# Varying an antibody Fv against a terminase small subunit

The target was the terminase small subunit from Streptomycetaceae.

Target sequence: MAYYELAKSYRLAQATRTGKKNAKRNIRLHDEVATAVNRQMVSDKRMLGLRALKPSHYVDAAITLVREVPVADLIKAADDFRDQHLGEEGGSASANHYSISTKNDEWLDDMMDELLLANTTGLHGHMINVIVQSLLAQLQAEAPA

Starting Fv, numbered sequentially along each chain: VH: EVQLVESGGGLVQPKGSLKLSCAASGFTFSDYYMNWVRQAPGKGLEWVARIRTGLLGYVTYYADSVKDRFTISRDDSQSMLYLQMNNLKTEDTAMYYCVRGGFDYWGQGTSVTVSS VL: DIQMTQSPASLSASVGETVTITCRASGNIDFVLAWFQQKQGKSPQLLVYNANNLVDGVPSRFSGSGSGTQYSLKINSLQPEDFGSYYCQHDELSSATFGGGTKLEIK

Computed backbone of the complex, before any changes:
């Protein structure tokens, strides 16, 4: 399930690297989350033989996996992530540009509107981090021990 | 060791209802998405339903053949997976397996027979 | 949904032979394909995931291969304990799909 979305993100990104179908979005990942992505990516490159695998594929696949998750559950997960990381804001995260599908870019815009209506826009960055962590957990559950 | 134990199968008449249970142990149940898979006598495997983790909103998915008749659910505090089957048809006759996400562990199955 | 066409439906072979089972997807499944073994009266067991990764404890005479829409499970030096049914499977977010199965009978 999660590996298929990762593989599809990889394949579609290869098809669009010369076109305009992917959007670039500025996203702040906490250092622990970015490190977990890189560790997973090194392992998956070896297992799957995908030499051009990038962190963007993980962010894109992660968004795809949560598009059907109720906003209230994502807000709660983001709130829990914030509480677990209090006191880390001063240098624990870095903003980078990630190449994601236009559909996922539009979903992120729609999600920001939902957060605005719920008066919780401060959770947007935390929400993205928990979404990425959720993908990594699902990939690990799909690889037998 | 990981264990999945199904129960609640039996004989039921067409248009009847039945609720299957699966008791999970030996792993952190709440970390895994869970599936039901069925196998009609002498036939192949058919995926029936999936439920995601609580972190992912317990989102559910169903095969078209059972959509609107079957409901998958879970109780993470009891490490239990359920399948509520309503408006049963003879083609629902099968062995029903509880399957952990990743499909690496399967229960022994519980038999459901839908017959008048 | 992706459809999985598995062949052959049945196969007879002698101990020591090499057999190959194939699975074709109706669209690109990007190596996300598993193989299962089911012995008579038992639950299925996962053998191979992501096309070519053997589960720990599976004998090395089993191997998976393929890409795109075409995938294979190869069993070298067939043993008596290898008889049973084999299924391929593709797993997506909203569904999973099994092939029709191959019954392997040992002569």
């Amino acid at each position: 399930m999660a590996y298929y979305e990762l593989a599809k993100s990889y394949r579609l990104a290869q098809a669009t690297r010369t076109g305009k179908k992917n959007a670039k979005r500025n996203i702040r990942l906490h250092d622990e989350v970015a490190t977990a992505v890189n560790r997973q990516m090194v392992s998956d490159k070896r297992m799957l033989g995908l030499r051009a695998l990038k962190p963007s594929h993980y962010v894109d696949a992660a968004i795809t996996l949560v598009r059907e998750v109720p906003v209230a559950d994502l807000i709660k997960a983001a709130d829990d992530f914030r509480d677990q990381h209090l006191g880390e804001e001063g240098g624990s995260a870095s903003a980078n540009h990630y190449s994601i599908s236009t559909k996922n870019d539009e979903w992120l815009d729609d999600m920001m509107d939902e957060l605005l209506l719920a008066n919780t826009t401060g959770l947007h960055g935390h929400m993205i981090n928990v979404i990425v962590q959720s993908l990594l957990a699902q990939l690990q559950a799909e690889a037998p021990a | 060791e990981v264990q999945l134990v199904e129960s609640g199968g039996g004989l039921v008449q067409p248009k009847g209802s039945l609720k299957l249970s699966c008791a999970a142990s030996g792993f952190t149940f709440s970390d895994y998405y869970m599936n039901w898979v069925r196998q009609a006598p002498g036939k192949g495997l058919e995926w029936v339903a999936r439920i995601r983790t609580g972190l992912l909103g317990y989102v559910t998915y169903y095969a078209d053949s059972v959509k609107d008749r079957f409901t998958i659910s879970r109780d993470d505090s009891q490490s239990m997976l359920y399948l509520q089957m309503n408006n049963l048809k003879t083609e629902d006759t099968a062995m029903y397996y509880c399957v952990r996400g990743g499909f690496d562990y399967w229960g022994q199955g519980t038999s459901v027979t839908v017959s008048s | 949904d992706i459809q999985m066409t598995q062949s052959p439906a049945s196969l007879s072979a002698s101990v020591g032979e090499t057999v190959t089972i194939t699975c074709r997807a109706s669209g690109n499944i990007d190596f996300v394909l598993a193989w299962f073994q089911q012995k008579q009266g038992k639950s299925p067991q996962l053998l191979v995931y992501n096309a070519n990764n053997l589960v720990d404890g599976v004998p090395s005479r089993f191997s998976g291969s393929g890409s795109g829409t075409q995938y294979s499970l190869k069993i070298n030096s067939l043993q008596p304990e290898d008889f049973g049914s084999y299924y391929c499977q593709h797993d997506e977010l909203s569904s999973a799909t099994f092939g029709g199965g191959t019954k392997l009978e040992i002569k």

All the structures and binding effects we will discuss were computed, and none was measured.

## Step 1: Light-chain Y49R + N53S

With light-chain Y49R + N53S in place, predicted binding stayed about level. The framework tyrosine had rested against target M47, A143 and P144. Arginine kept only the A143 contact but added a hydrogen bond to the backbone of target E142, while the serine in CDR-L2 still touched target M47. Lost packing and a new polar bond may have offset each other, and we kept the starting design.

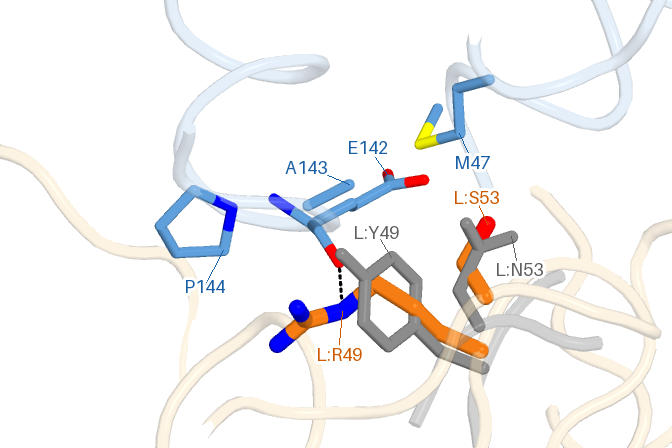
Light-chain Y49R + N53S, with old side chains in gray, new ones in orange, and target M47, E142, A143 and P144 in blue. The close-ups each come from a single predicted structure, whose polar contacts are dashed; a bond that most other predictions lack is treated as absent in the text.

## Step 2: Heavy-chain R52V + G102R

When heavy-chain R52V + G102R was built in, the Fv became a far looser partner in the model. In CDR-H2, R52 had hydrogen-bonded to the backbone of target L65, which a valine side chain cannot do. In CDR-H3, G102 had only grazed target A141 and E142, and arginine might have crowded them. No reliable complex emerged to help us tell these explanations apart.

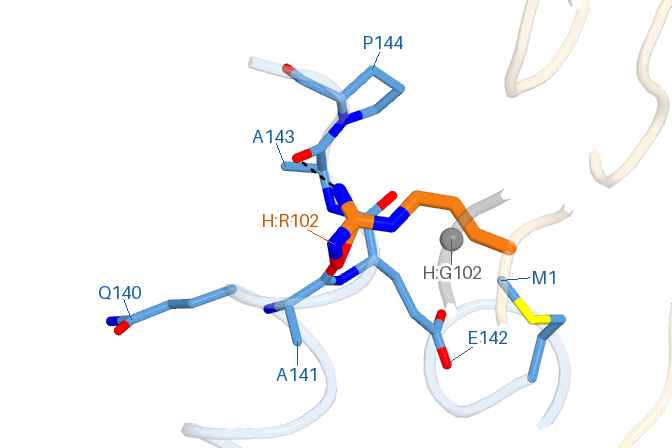
Heavy-chain G102R with target M1 and the stretch from Q140 to P144.

## Step 3: Heavy-chain Y32R + L56P

Our calculations indicated that heavy-chain Y32R + L56P strongly disfavored complex formation. Y32 in CDR-H1 had leaned on target A141, and L56 in CDR-H2 on target V69 and Q138. The variant could not be placed with confidence. Trading an aromatic ring for a charge could have cost packing, and proline could have distorted its loop.

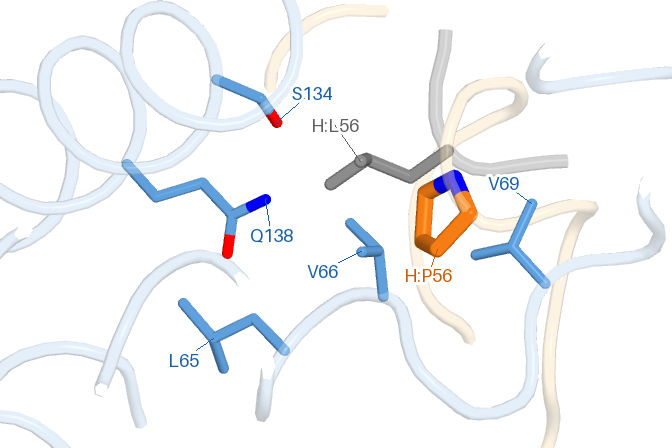
Heavy-chain L56P with target L65, V66, V69, S134 and Q138.

## Step 4: Heavy-chain L55F

The heavy-chain L55F variant was predicted to bind about as well as the best design so far, still our starting Fv. This CDR-H2 leucine had just brushed target A77, V130 and S134, whereas the larger phenylalanine settled against them. Notice that the added contact brought no clear benefit, so the leucine stayed.

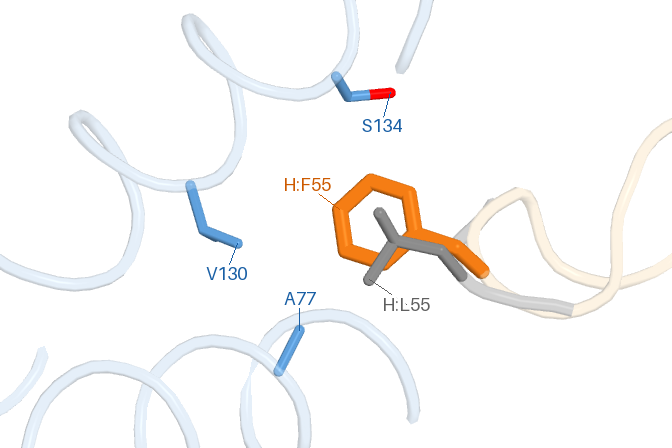
Heavy-chain L55F with target A77, V130 and S134.

## Step 5: Heavy-chain G101R + light-chain D30S

We compared heavy-chain G101R + light-chain D30S with the best design so far, and the computed outcome was sharply negative for binding. Light-chain D30 in CDR-L1 had touched target A7 and formed a salt bridge with target R11, which neutral serine cannot replace. Heavy-chain G101 in CDR-H3 had skimmed target A141, perhaps with little room for arginine. Either mutation could have been responsible, and the modelled complex was too uncertain to interpret.

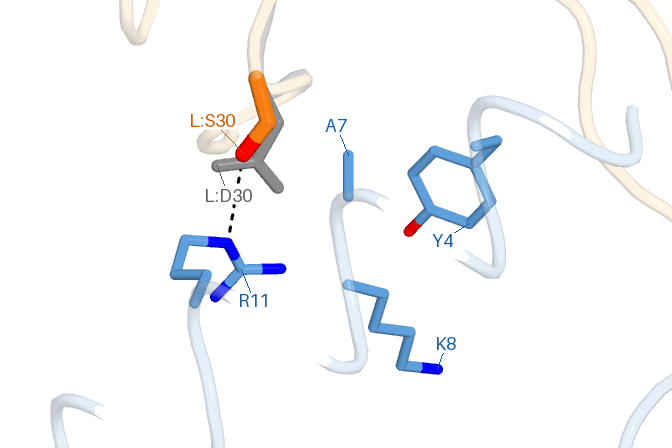
Light-chain D30S with target Y4, A7, K8 and R11.

## Step 6: Heavy-chain R50L

There was reason to expect that heavy-chain R50L made binding much weaker. This CDR-H2 arginine had lain against target M1, and with leucine there the Fv found no convincing position. Leucine ordinarily suits a methionine neighbor, so that contact hardly explained the loss. Perhaps the arginine's reach or charge mattered.

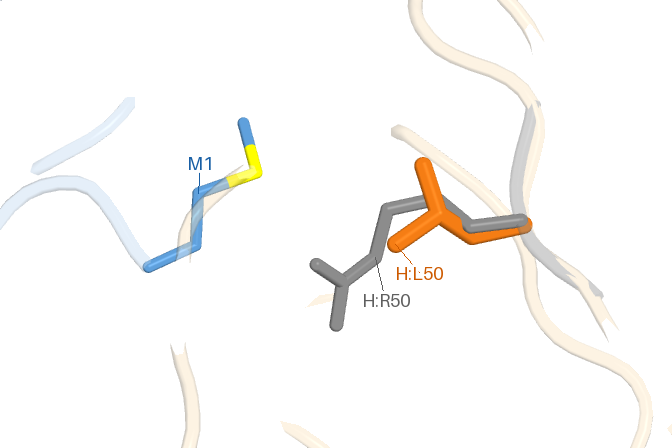
Heavy-chain R50L, laid onto the earlier design's pose, with target M1.

## Step 7: Heavy-chain G102S + light-chain E92D

With heavy-chain G102S + light-chain E92D in place, predicted binding fell steeply. Both changes were small: serine added a short side chain near target A141 and E142, and aspartate shortened the CDR-L3 residue that had rested on target Y4 while keeping its charge. We obtained no trustworthy structure, and the old contacts did not explain so large an effect.

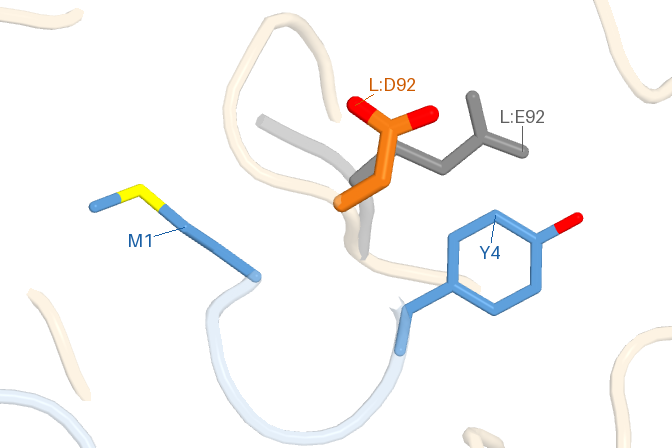
Light-chain E92D, laid onto the earlier design's pose, with target M1 and Y4.

## Step 8: Heavy-chain G102N

When heavy-chain G102N was introduced, the Fv was predicted to be an essentially unchanged partner. Where glycine had scarcely reached the target, asparagine pressed against target E142 and hydrogen-bonded to its backbone. Other contacts shifted both ways: light-chain N28 gained target R11, for example, while light-chain F31 lost target L48. These exchanges may have cancelled out, and we retained glycine.

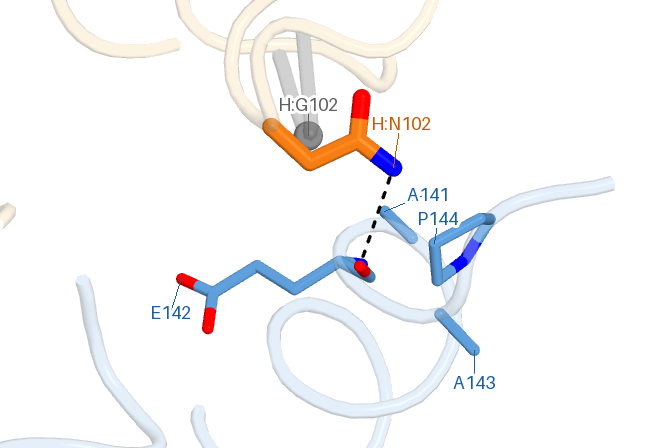
Heavy-chain G102N with target A141, E142, A143 and P144.

## Step 9: Heavy-chain D31A + R52K

Our calculations indicated that heavy-chain D31A + R52K heavily disfavored the complex, leaving its arrangement uncertain. D31 in CDR-H1 had made only glancing contact with target Q138, so suspicion fell on the loss of R52. Lysine keeps the charge but lacks arginine's flat guanidinium group, and might have missed the backbone of target L65. The paired mutations left that unproven.

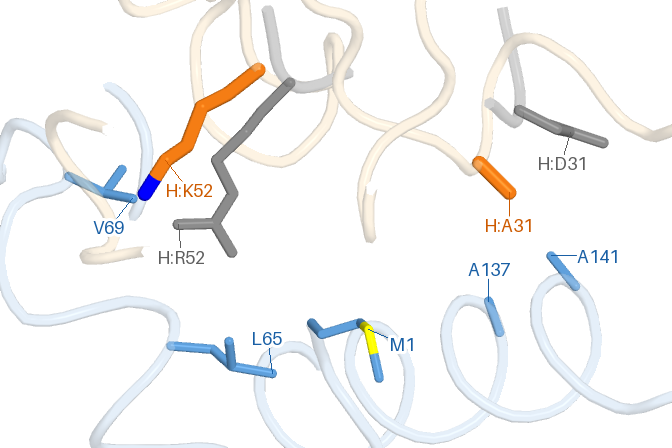
Heavy-chain D31A + R52K with target M1, L65, V69, A137 and A141.

## Step 10: Heavy-chain G102D

The heavy-chain G102D variant was expected to bind far less avidly than the best design so far. It gave no dependable complex, but recall that asparagine, nearly the same size, had been tolerated here against target E142. That comparison pointed to charge, with aspartate plausibly repelled by the target's glutamate.

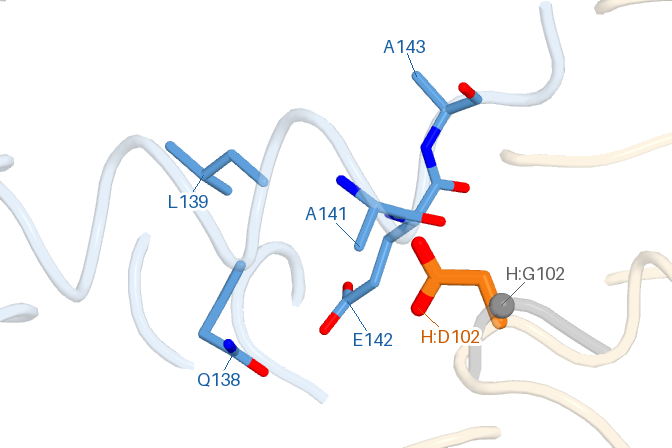
Heavy-chain G102D, laid onto the earlier design's pose, with target Q138, L139, A141, E142 and A143.

## Step 11: Light-chain L93Y

For light-chain L93Y against the best design so far, the computed outcome was strongly negative for binding. This CDR-L3 leucine had made a nonpolar contact with target M1. A longer, rigid tyrosine with a polar tip may not have fitted, although we had no credible structure in which to check.

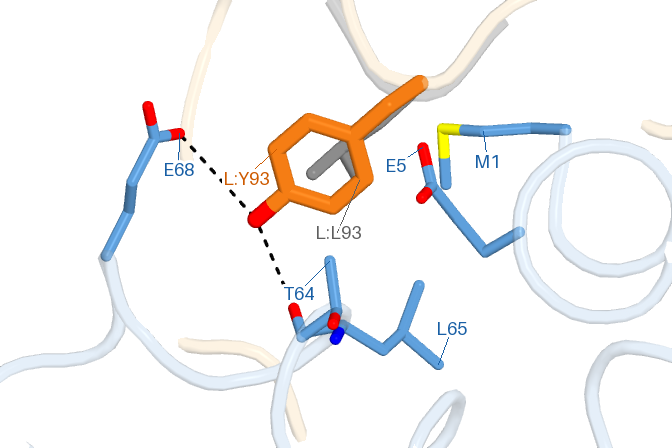
Light-chain L93Y with target M1, E5, T64, L65 and E68.

## Step 12: Light-chain E92T

There was reason to expect that light-chain E92T made binding stronger. Threonine sat against target Y4 from CDR-L3, as glutamate had, so that contact alone did not explain the gain. Shedding a negative charge may have helped, since neighboring light-chain D91 already lay close to the like charge of target E142.

Elsewhere, heavy-chain R52 gained target M1, heavy-chain L55 gained target S134, and heavy-chain L56 moved from target V69 to L65. Light-chain V32 and D91 lost packing against target Y3 and M1, respectively. We carried E92T forward as the best design so far.

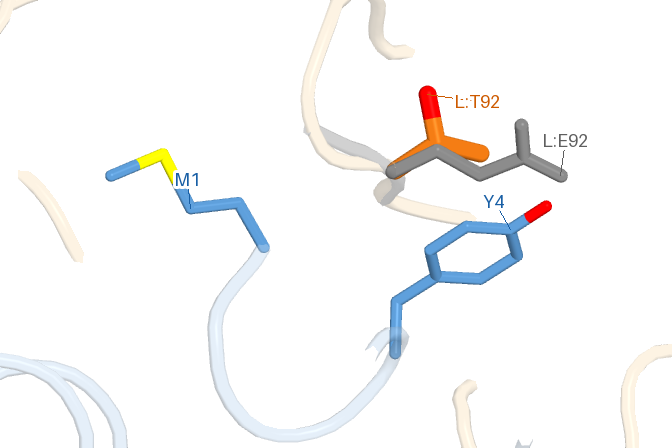
Light-chain E92T with target M1 and Y4.

## Step 13: Heavy-chain R52W + light-chain H90F

With heavy-chain R52W + light-chain H90F added, predicted binding dropped far below that of the E92T design. Heavy-chain R52 had been touching target M1 and L65 and bonding to the latter's backbone, a role that bulky tryptophan might fill poorly. In CDR-L3, phenylalanine removed the polar ring atoms of a histidine beside target Y4. The variant had no well-defined placement, and we could not separate the two effects.

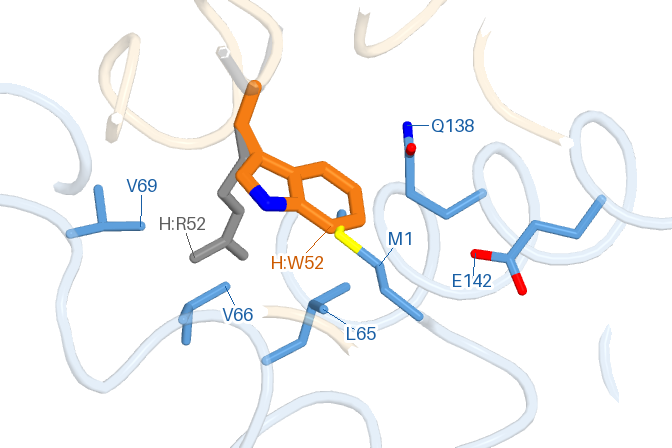
Heavy-chain R52W, laid onto the earlier design's pose, with target M1, L65, V66, V69, Q138 and E142.

## Step 14: Light-chain Y49W

When light-chain Y49W was built in, the Fv became a tighter partner in the model. Tryptophan preserved this framework position's contacts with target M47, A143 and P144 and also reached target Y3, although light-chain F31 and N50 lost touch with Y3. Light-chain V55 now met target P144, and heavy-chain D104 hydrogen-bonded to the backbone of target A145.

The broader ring probably covered this largely nonpolar patch better than tyrosine or the arginine of step 1. Y49W joined E92T in the best design so far.

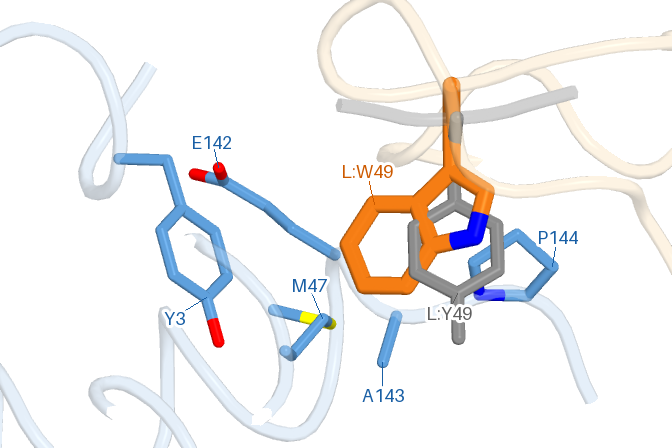
Light-chain Y49W with target Y3, M47, E142, A143 and P144.

## Step 15: Light-chain N50L + T92R

Our calculations indicated that light-chain N50L + T92R favored complex formation relative to the best design so far. In CDR-L2, asparagine had contacted target L48, and leucine extended that to target Y3 and M47, suitable company for a hydrophobic side chain. In CDR-L3, arginine stayed against target Y4 and added a hydrogen bond to it, while its backbone bonded to that of target M1.

Light-chain D91 exchanged its own hydrogen bond to target M1 for packing and no longer sat close to target E142. We kept both mutations, without knowing how much each contributed.

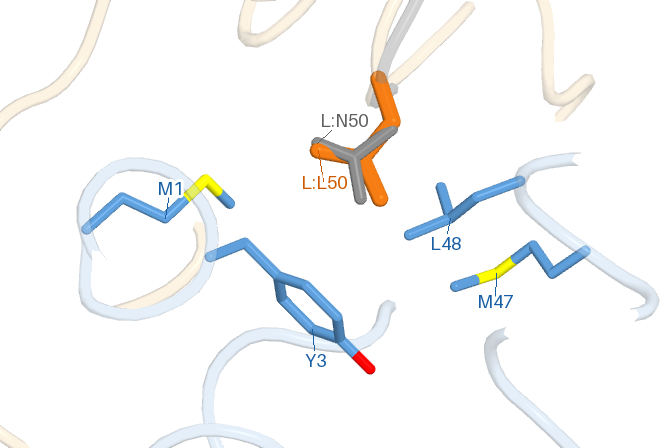
Light-chain N50L with target M1, Y3, M47 and L48.

## What the predictions favored

The best design overall carried light-chain Y49W + N50L + E92R and the original heavy chain. Its interface was modelled with confidence, and its predicted binding was far better than at the start.

Final sequence: VH: EVQLVESGGGLVQPKGSLKLSCAASGFTFSDYYMNWVRQAPGKGLEWVARIRTGLLGYVTYYADSVKDRFTISRDDSQSMLYLQMNNLKTEDTAMYYCVRGGFDYWGQGTSVTVSS VL: DIQMTQSPASLSASVGETVTITCRASGNIDFVLAWFQQKQGKSPQLLVWLANNLVDGVPSRFSGSGSGTQYSLKINSLQPEDFGSYYCQHDRLSSATFGGGTKLEIK

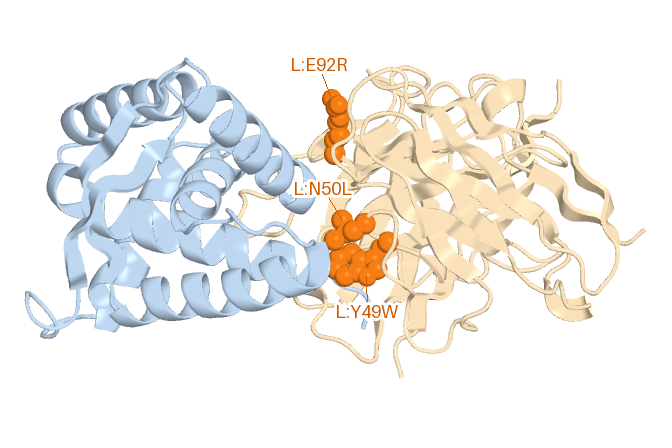
The final complex, with the target in pale blue, the binder in pale orange and the side chains changed from the start as orange spheres.

So what did this target want? On the light chain, the predictions favored a broad aromatic at 49 over target Y3, M47, A143 and P144. At 92, beside target M1 and Y4, they preferred threonine to glutamate, and improved further with arginine there together with a hydrophobic leucine at 50. Around these, the best design retained light-chain D30 for its salt bridge to target R11, along with nonpolar F31 and L93.

On the heavy chain, they favored keeping arginine at 50 and probably at 52, the partner of the target L65 backbone, although R52 was never changed alone. Heavy-chain Y32 and Y33 supplied aromatic packing along target Q138, A141 and E142, while heavy-chain Y61 and D104 hydrogen-bonded to target E68 and A145, respectively.

The clearest things to avoid, by these predictions, were an acid at heavy-chain 102 near target E142, leucine at heavy-chain 50 and tyrosine at light-chain 93. Arginine at heavy-chain 101 or 102 and proline at heavy-chain 56 also deserved caution, though that evidence came only from paired mutations.